The target is a DUF6980 domain-containing protein from Alphaproteobacteria, possibly represented here by a single domain. The site is a largely helical surface edged by loops, and the binder is a 121-residue nanobody.

Target sequence: MIESTLRDDFPDLFRFIDRGECGLGYSARFREFHLAIEPGSSAVQGLTFCPFSGKPLPSSLRNVFFDALEAMGLINGLADVDKAPAEFQSELWWLSRGLPA

Starting nanobody: QVQLVESGGRLVQTGGSLRLSCAASGDTSSILVNGWFRQAPGKEREFVAAIDVASGSTYYADSVAGRFTISRDNAKNTVALQMNSLKPEDTAIYYCAALVRISPSKSERYWGQGTQVTVSS

Computed backbone of the complex, before any changes:
Amino acid sequence: MIESTLRDDFPDLFRFIDRGECGLGYSARFREFHLAIEPGSSAVQGLTFCPFSGKPLPSSLRNVFFDALEAMGLINGLADVDKAPAEFQSELWWLSRGLPA
Amino acid sequence: QVQLVESGGRLVQTGGSLRLSCAASGDTSSILVNGWFRQAPGKEREFVAAIDVASGSTYYADSVAGRFTISRDNAKNTVALQMNSLKPEDTAIYYCAALVRISPSKSERYWGQGTQVTVSS
Repeated sequence: MIESTLRDDFPDLFRFIDRGECGLGYSARFREFHLAIEPGSSAVQGLTFCPFSGKPLPSSLRNVFFDALEAMGLINGLADVDKAPAEFQSELWWLSRGLPA
Repeated sequence: QVQLVESGGRLVQTGGSLRLSCAASGDTSSILVNGWFRQAPGKEREFVAAIDVASGSTYYADSVAGRFTISRDNAKNTVALQMNSLKPEDTAIYYCAALVRISPSKSERYWGQGTQVTVSS
């Protein structure tokens, strides 16, 4: 699984993400690493480099995700996610396409 | 870059059938989704059908579901739209579309020139 490869490449980052004690997070659907901006908000800041290793993180696929939904006639953003194919409900939609960093 | 060329549009009678074809050339390995859209005179371009290249899953507008079938020949990089039980309201210019990955985190949609379908009453 690609997540295990990411965990091997960024072990300190995932340790803090898994502990949930800080605002570091990962969205598997969007392959997106982020930092929560404030408590009680869904607002996040995307990360481009690992703050522990300094290595570049893979780019977020959020824009490609919604472009694909629109190409399938699903034009209402998050409101249409449940109508998307099963693979779009997890990381499978980008794993099956081999989308690199 | 991807170029798309549609063919097969013509005049048909109500209740008839027609098959549209779209040939893709260029960097076709980067195509994520193929689709068909249509535009009738005085209306906005609307979604008709799409096929996800990786999974083969297909999607249809409610107005054409059960009558139209999209398919893709991956070896030939062609996508087709089989249109059955045609109605006068299906009259439109039909556009082939491709969503193409242009960088690791960006995609872009490409369009063909369109092919005219006219359904007479």

Numbering runs sequentially along each chain and follows no antibody scheme. Every structure and every change in binding comes from a model's prediction for each variant, and none is measured. Mutations are always in the nanobody, and each variant is compared with the working design, the best one so far.

## S105M

Ser105, in CDR3, only brushes the target's Ser59, Ser60, Asn63 and Val64. What does S105M do with a longer, greasier side chain?

Predicted binding is reduced. Methionine packs on the target's Ser59, and the binder's Ser107 adds packing on the target's Asp67, but this polar edge may offer little to a hydrophobic group.

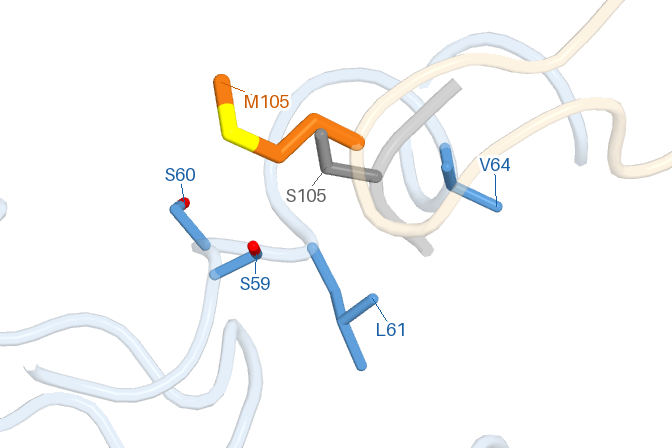
S105M beside target Ser59, Ser60, Leu61 and Val64, with the old side chain gray, the new one orange and target residues blue. These views use one predicted model apiece and draw its polar contacts as dashes; the text counts only contacts that most of the models share.

## S29F and D52N

Ser29 in CDR1 has no lasting contact, while Asp52 in CDR2 forms a salt bridge with the target's Arg97, close to its Glu87. How do S29F and D52N fare together?

They are predicted to be severely damaging, and the complex can no longer be placed reliably. Asparagine keeps aspartate's shape without its charge, so the lost bridge is a plausible cause, though Phe29 may contribute.

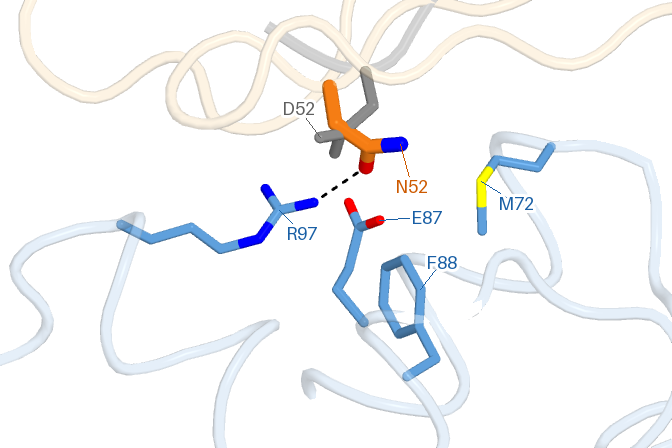
D52N near target Met72, Glu87, Phe88 and Arg97.

## D52N and R109L

What if D52N, again removing the charge opposite the target's Arg97, comes with R109L, at a CDR3 arginine that grazes the target's Glu70 and Ala71?

Predicted binding again falls sharply, with no dependable pose. The shared mutation strengthens the suspicion that the salt bridge matters, although D52N is never tested alone.

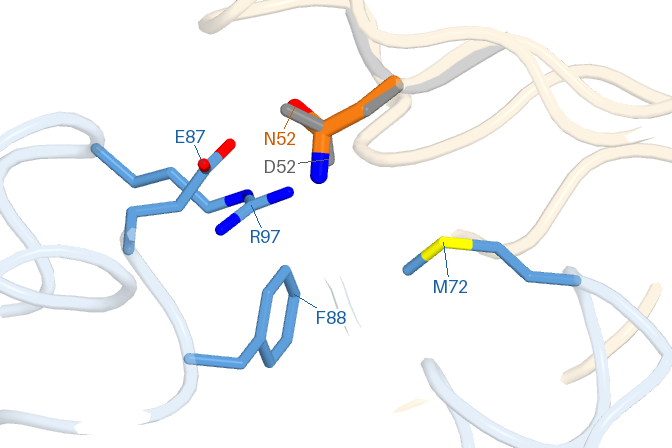
D52N laid onto the working design's pose, with target Met72, Glu87, Phe88 and Arg97.

## E108Q

Glu108 in CDR3 makes no consistent contact with the target. Does removing its charge through E108Q matter?

Predicted binding is essentially unchanged. Glutamine also stays clear of the target, which probably explains the indifference. The working design keeps glutamate.

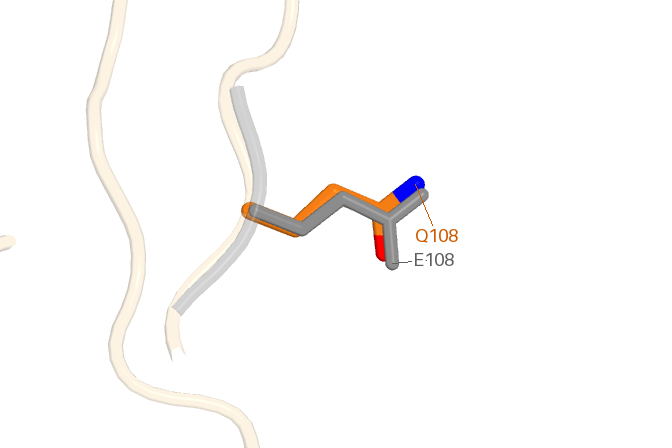
E108Q, with no target residue close enough to draw.

## L99V and S107P

In CDR3, Leu99 rests on the target's Asp67, Ala68 and Ala71, and Ser107 hydrogen-bonds to that same aspartate. What follows from L99V with S107P?

The variant badly underperforms in silico and has no well-defined pose. Valine has less reach than leucine, while proline lacks a hydroxyl and constrains the backbone. Either could upset the fit against this helix.

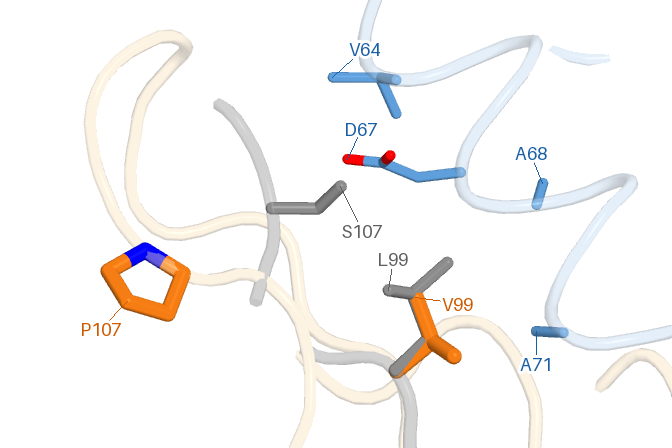
L99V and S107P laid onto the working design's pose, with target Val64, Asp67, Ala68 and Ala71.

## Y59F and S105D

Tyr59 in CDR2 lies against the target's Met72 and Pro85, and Ser105 skims the area around the target's Ser59. How does the interface respond to Y59F and S105D?

Predicted binding is improved, and both mutations enter the working design. Phe59 adds the target's Leu74 to its partners, and Asp105 hydrogen-bonds to the target's Ser59. The binder's Ser57 now meets the target's Pro85, while its Pro104 leaves the target's Ala101. The added packing, the hydrogen bond or both may account for the gain.

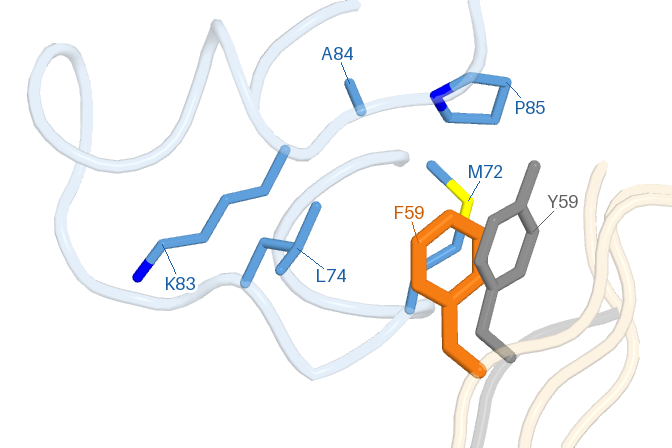
Y59F near target Met72, Leu74, Lys83, Ala84 and Pro85.

## S55Y and K106D

Ser55 in CDR2 now touches the target's Pro85 and Glu87 only lightly, as Lys106 in CDR3 does the target's Val64. What comes of S55Y with K106D?

The pair is predicted to be tolerated, without a gain, and is not kept. Tyr55 packs on the target's Glu87, Leu92, Trp93 and Ser96, hydrogen-bonding to Ser96 and the Leu92 backbone. Asp106, however, sits near the target's Asp67, so repulsion may offset those new contacts.

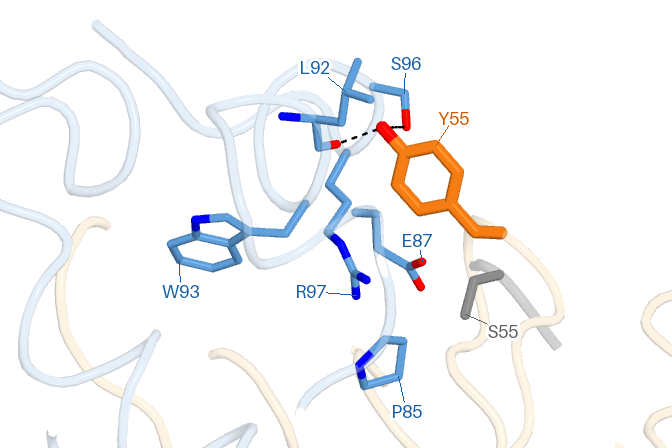
S55Y with target Pro85, Glu87, Leu92, Trp93, Ser96 and Arg97.

## V33I and A54G

Val33 in CDR1 sits on the target's Ala68, Ala71 and Met72, and Ala54 in CDR2 leans on its Arg97. What happens when V33I adds a carbon and A54G removes one?

Predicted binding stays about level, so the working design stands. Ile33 keeps both alanines but loses Met72, Gly54 has no regular partner, and the binder's Ser57 leaves the target's Pro85. Isoleucine seems an adequate substitute, probably because it is also branched and nonpolar.

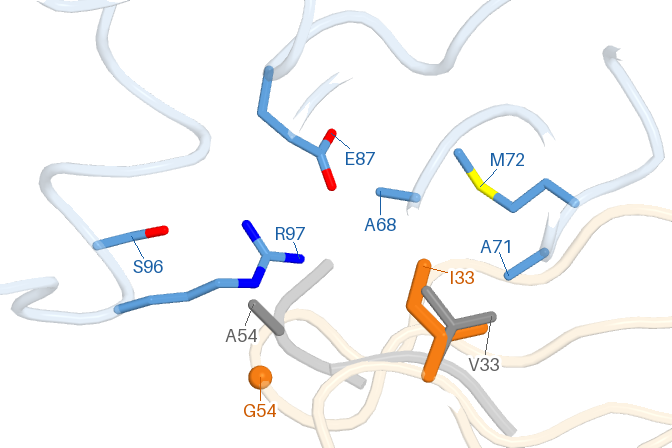
V33I and A54G with target Ala68, Ala71, Met72, Glu87 and Arg97.

## V33Q

How does a polar side chain, introduced by V33Q, suit valine's place against the target's Ala68, Ala71 and Met72?

It is predicted to be highly damaging, leaving the pose uncertain. The likely problem is a longer side chain whose amide needs hydrogen-bond partners that these nonpolar neighbors cannot readily supply.

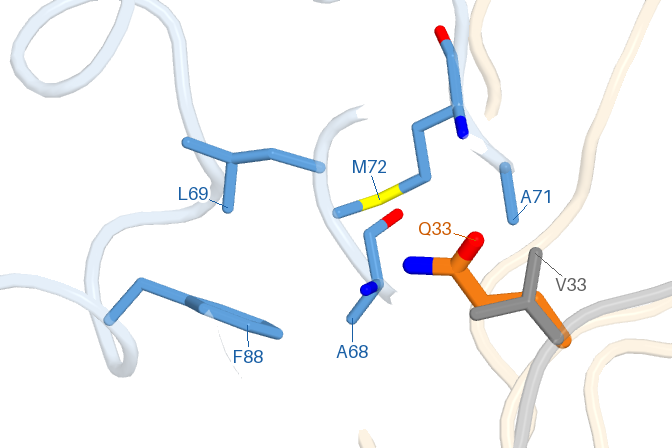
V33Q laid onto the working design's pose, with target Ala68, Leu69, Ala71, Met72 and Phe88.

## L99A

The binder's Leu99 covers the target's Asp67, Ala68 and Ala71. What is the effect of trimming it with L99A?

Predicted binding is greatly reduced. Alanine scarcely reaches those residues, and new packing by the binder's Asp52, Pro104 and Ser107 does not compensate. Because the target's alanines project so little, the binder probably has to supply the bulk here.

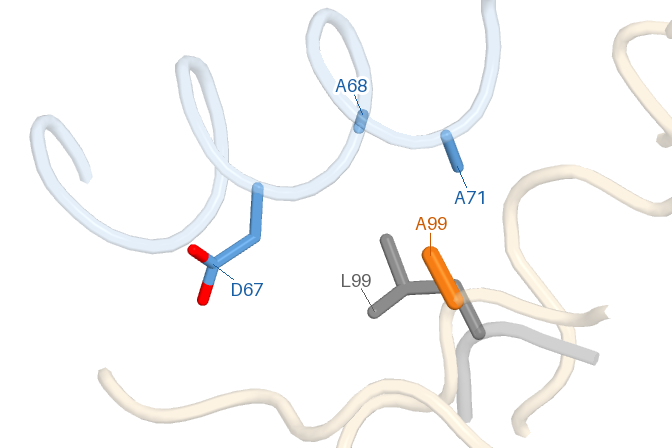
L99A facing target Asp67, Ala68 and Ala71.

## V33A and D105S

Val33 contacts the target's Ala68, Ala71 and Met72, and Asp105 hydrogen-bonds to the target's Ser59. Where do V33A and the reversion D105S lead?

This variant underperforms by a wide margin in silico, with no trustworthy pose. The starting design docks with Ser105, which makes lost packing at position 33 the likelier cause, but the two effects are not separated.

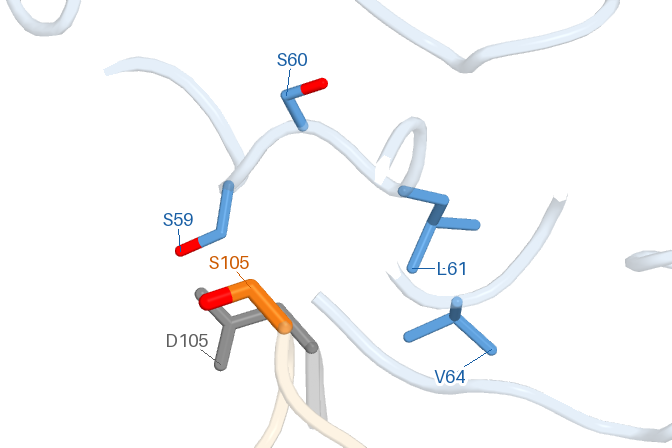
D105S beside target Ser59, Ser60, Leu61 and Val64.

## S57N and D105E

Ser57 in CDR2 touches the target's Pro85, and Asp105 bonds to the target's Ser59. What do the slightly larger side chains of S57N and D105E bring?

They reduce predicted binding. Asn57 trades Pro85 for a hydrogen bond to the target's Glu87, while Glu105 touches Ser59 without bonding to it. The binder's Arg101 gains a hydrogen bond to the target's Pro100 backbone but nears the like-charged target Arg31. Glutamate may be too long here, though the loss could come from either mutation.

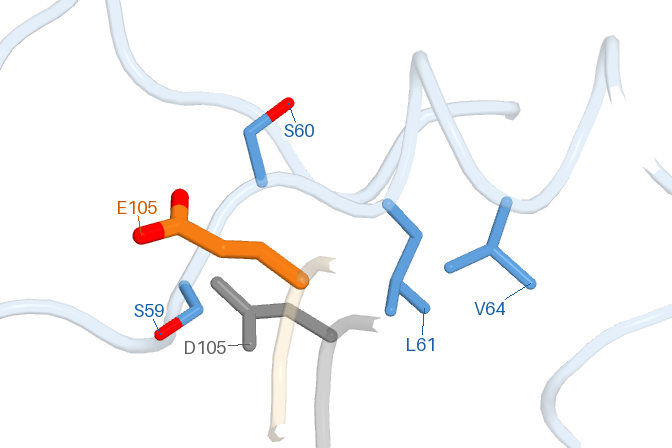
D105E beside target Ser59, Ser60, Leu61 and Val64.

## S107R

Ser107 hydrogen-bonds to the target's Asp67. How does S107R, placing a positive charge by that acid, turn out?

Predicted binding drops steeply, and no convincing pose remains. Opposite charges could in principle pair, but arginine may simply be too large for the space where serine fits.

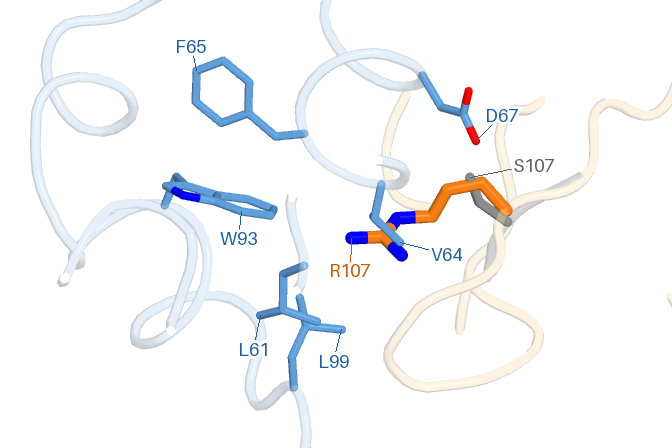
S107R laid onto the working design's pose, with target Leu61, Val64, Phe65, Asp67, Trp93 and Leu99.

## F59R

The binder's Phe59 packs on the target's Met72, Leu74 and Pro85. What does F59R make of these nonpolar surroundings?

The variant far outperforms the working design in silico and replaces it. Arg59 still packs on Leu74 and Pro85, and it hydrogen-bonds to the backbone of Met72. Its carbon chain probably stands in for the ring while its tip satisfies a carbonyl near the end of the helix, something phenylalanine cannot do.

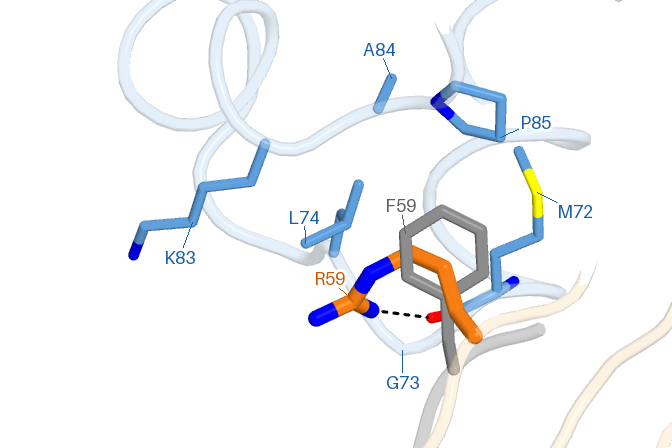
F59R with target Met72, Gly73, Leu74, Lys83, Ala84 and Pro85.

## S107D

Ser107 now touches the target's Val64 as well as bonding to its Asp67. What does a negative charge, from S107D, do here?

The mutation is predicted to be damaging. Asp107 packs on both residues, but the hydrogen bond gives way to two neighboring acids, a likely source of the penalty. The binder's Arg101 also leaves the target's Leu99 and approaches the like-charged target Arg97.

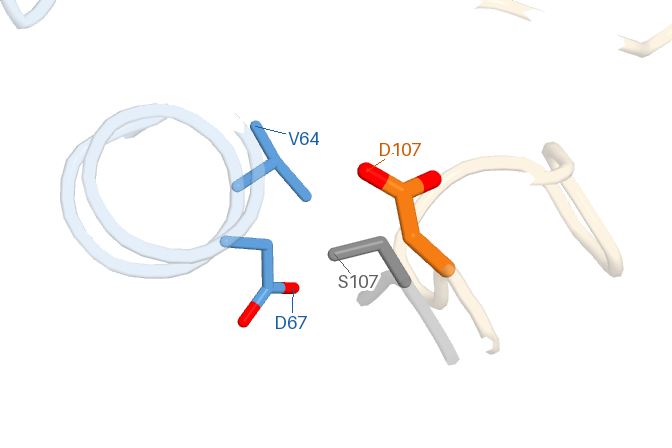
S107D next to target Val64 and Asp67.

## R101W and S107D

Arg101 in CDR3 lies on the target's Leu99 and Pro100, bonds to the Pro100 backbone and sits near the target's Arg31. What results when R101W accompanies S107D, at the serine facing the target's Val64 and Asp67?

The combination is predicted to be advantageous and becomes the working design. Trp101 spreads across the target's Val64, Trp93, Trp94, Arg97, Leu99 and Pro100, while Asp107 remains close to Asp67. Since S107D alone reduces predicted binding, the gain points to tryptophan, which probably fills a hydrophobic hollow and removes a positive charge from among the target's arginines.

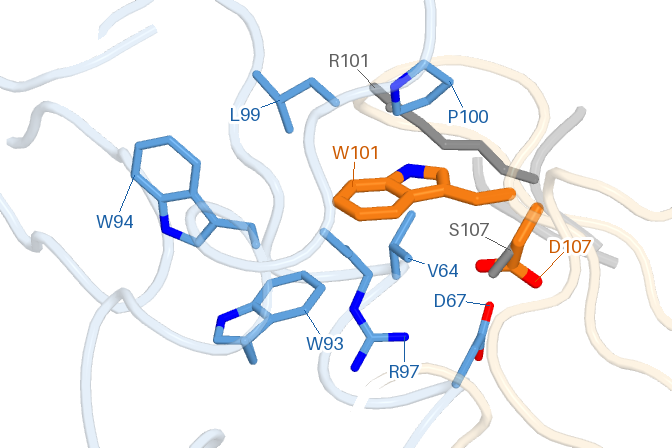
R101W and S107D with target Val64, Asp67, Trp93, Trp94, Arg97, Leu99 and Pro100.

## R59Y and W101R

Arg59 bonds to the target's Met72 backbone and touches its Leu74, and Trp101 occupies the area around the target's Trp93 and Trp94. What happens when R59Y and W101R restore the starting residues?

Predicted binding is much reduced, and the pose becomes unreliable. Two apparently useful contacts go at once, while Asp107 stays, now perhaps with nothing to offset its cost.

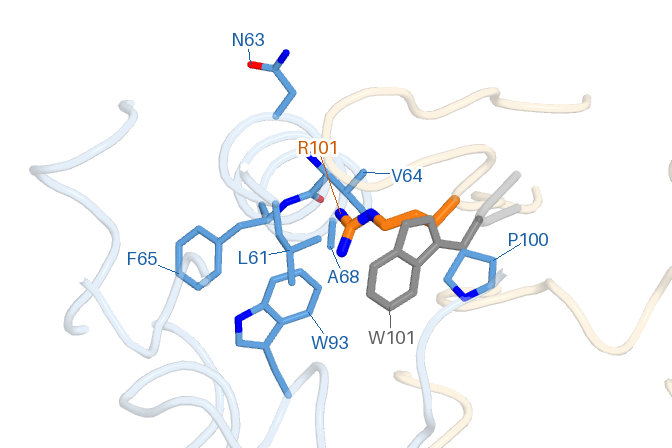
W101R laid onto the working design's pose, with target Leu61, Asn63, Val64, Phe65, Ala68, Trp93 and Pro100.

## D52I and S57N

Asp52 still pairs with the target's Arg97 near its Glu87, and Ser57 rests on the target's Pro85. How do D52I and S57N affect the complex?

The predicted damage is severe, with no settled pose. Isoleucine cannot form the salt bridge, and the result echoes both D52N variants. Asn57 has also appeared in a variant that underperforms, so it may share responsibility.

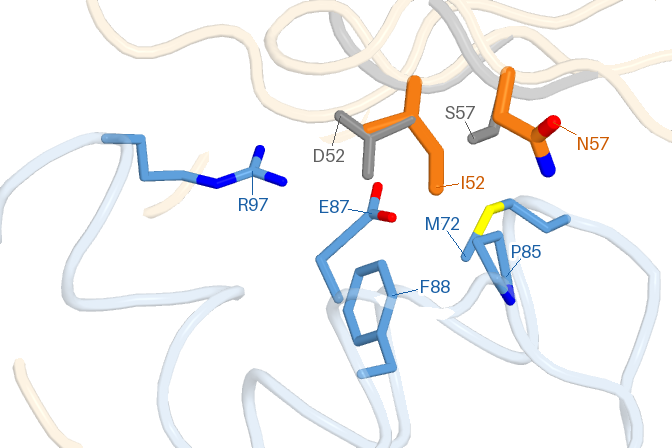
D52I and S57N laid onto the working design's pose, with target Met72, Pro85, Glu87, Phe88 and Arg97.

## S55R and L99V

Ser55 here hydrogen-bonds to the target's Glu87, and the binder's Leu99 lies on the target's Asp67, Ala68 and Ala71. What is the outcome of S55R with L99V?

The variant underperforms heavily in silico and cannot be positioned with confidence. Shortening position 99 is the likelier cause, given L99A, although Arg55 could also be unwelcome near the target's Arg97.

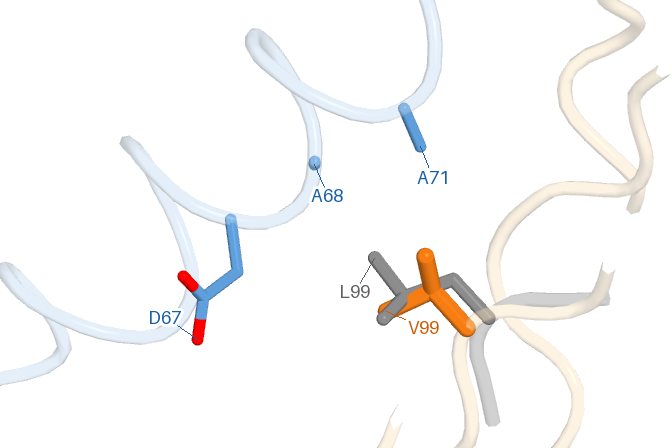
L99V facing target Asp67, Ala68 and Ala71.

## What this target favors

The best design overall carries Y59R, R101W, S105D and S107D. Its modelled interface is confident, and predicted binding is greatly improved over the start.

Final nanobody: QVQLVESGGRLVQTGGSLRLSCAASGDTSSILVNGWFRQAPGKEREFVAAIDVASGSTRYADSVAGRFTISRDNAKNTVALQMNSLKPEDTAIYYCAALVWISPDKDERYWGQGTQVTVSS

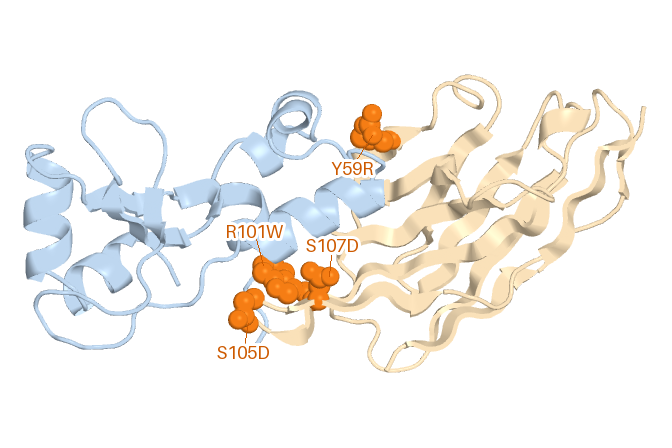
The whole final complex, with the target pale blue, the binder pale orange and side chains that differ from the start as orange spheres.

The predictions favor nonpolar cover for the target's Ala68, Ala71 and Met72. This means valine or isoleucine at binder position 33 and leucine at 99, with the framework's Phe47 and CDR2's Ala50 also resting on Met72. On one side, they favor tryptophan at binder position 101, against the target's Val64, Trp93, Trp94 and Leu99. On the other, they favor arginine at binder position 59, which combines packing on the target's Leu74 with a hydrogen bond to the Met72 backbone.

Among the polar positions, the predictions support keeping Asp52 opposite the target's Arg97, although every replacement comes with a second mutation. Aspartate at 105 appears to suit the target's Ser59, with the same caveat. A small side chain looks safest at 107, where serine outperforms aspartate in silico when compared directly, so the retained Asp107 is probably a passenger.

The changes the predictions disfavor are glutamine at 33, less bulk at 99, methionine at 105 and arginine at 107, and probably also alanine at 33 and any loss of the acid at 52.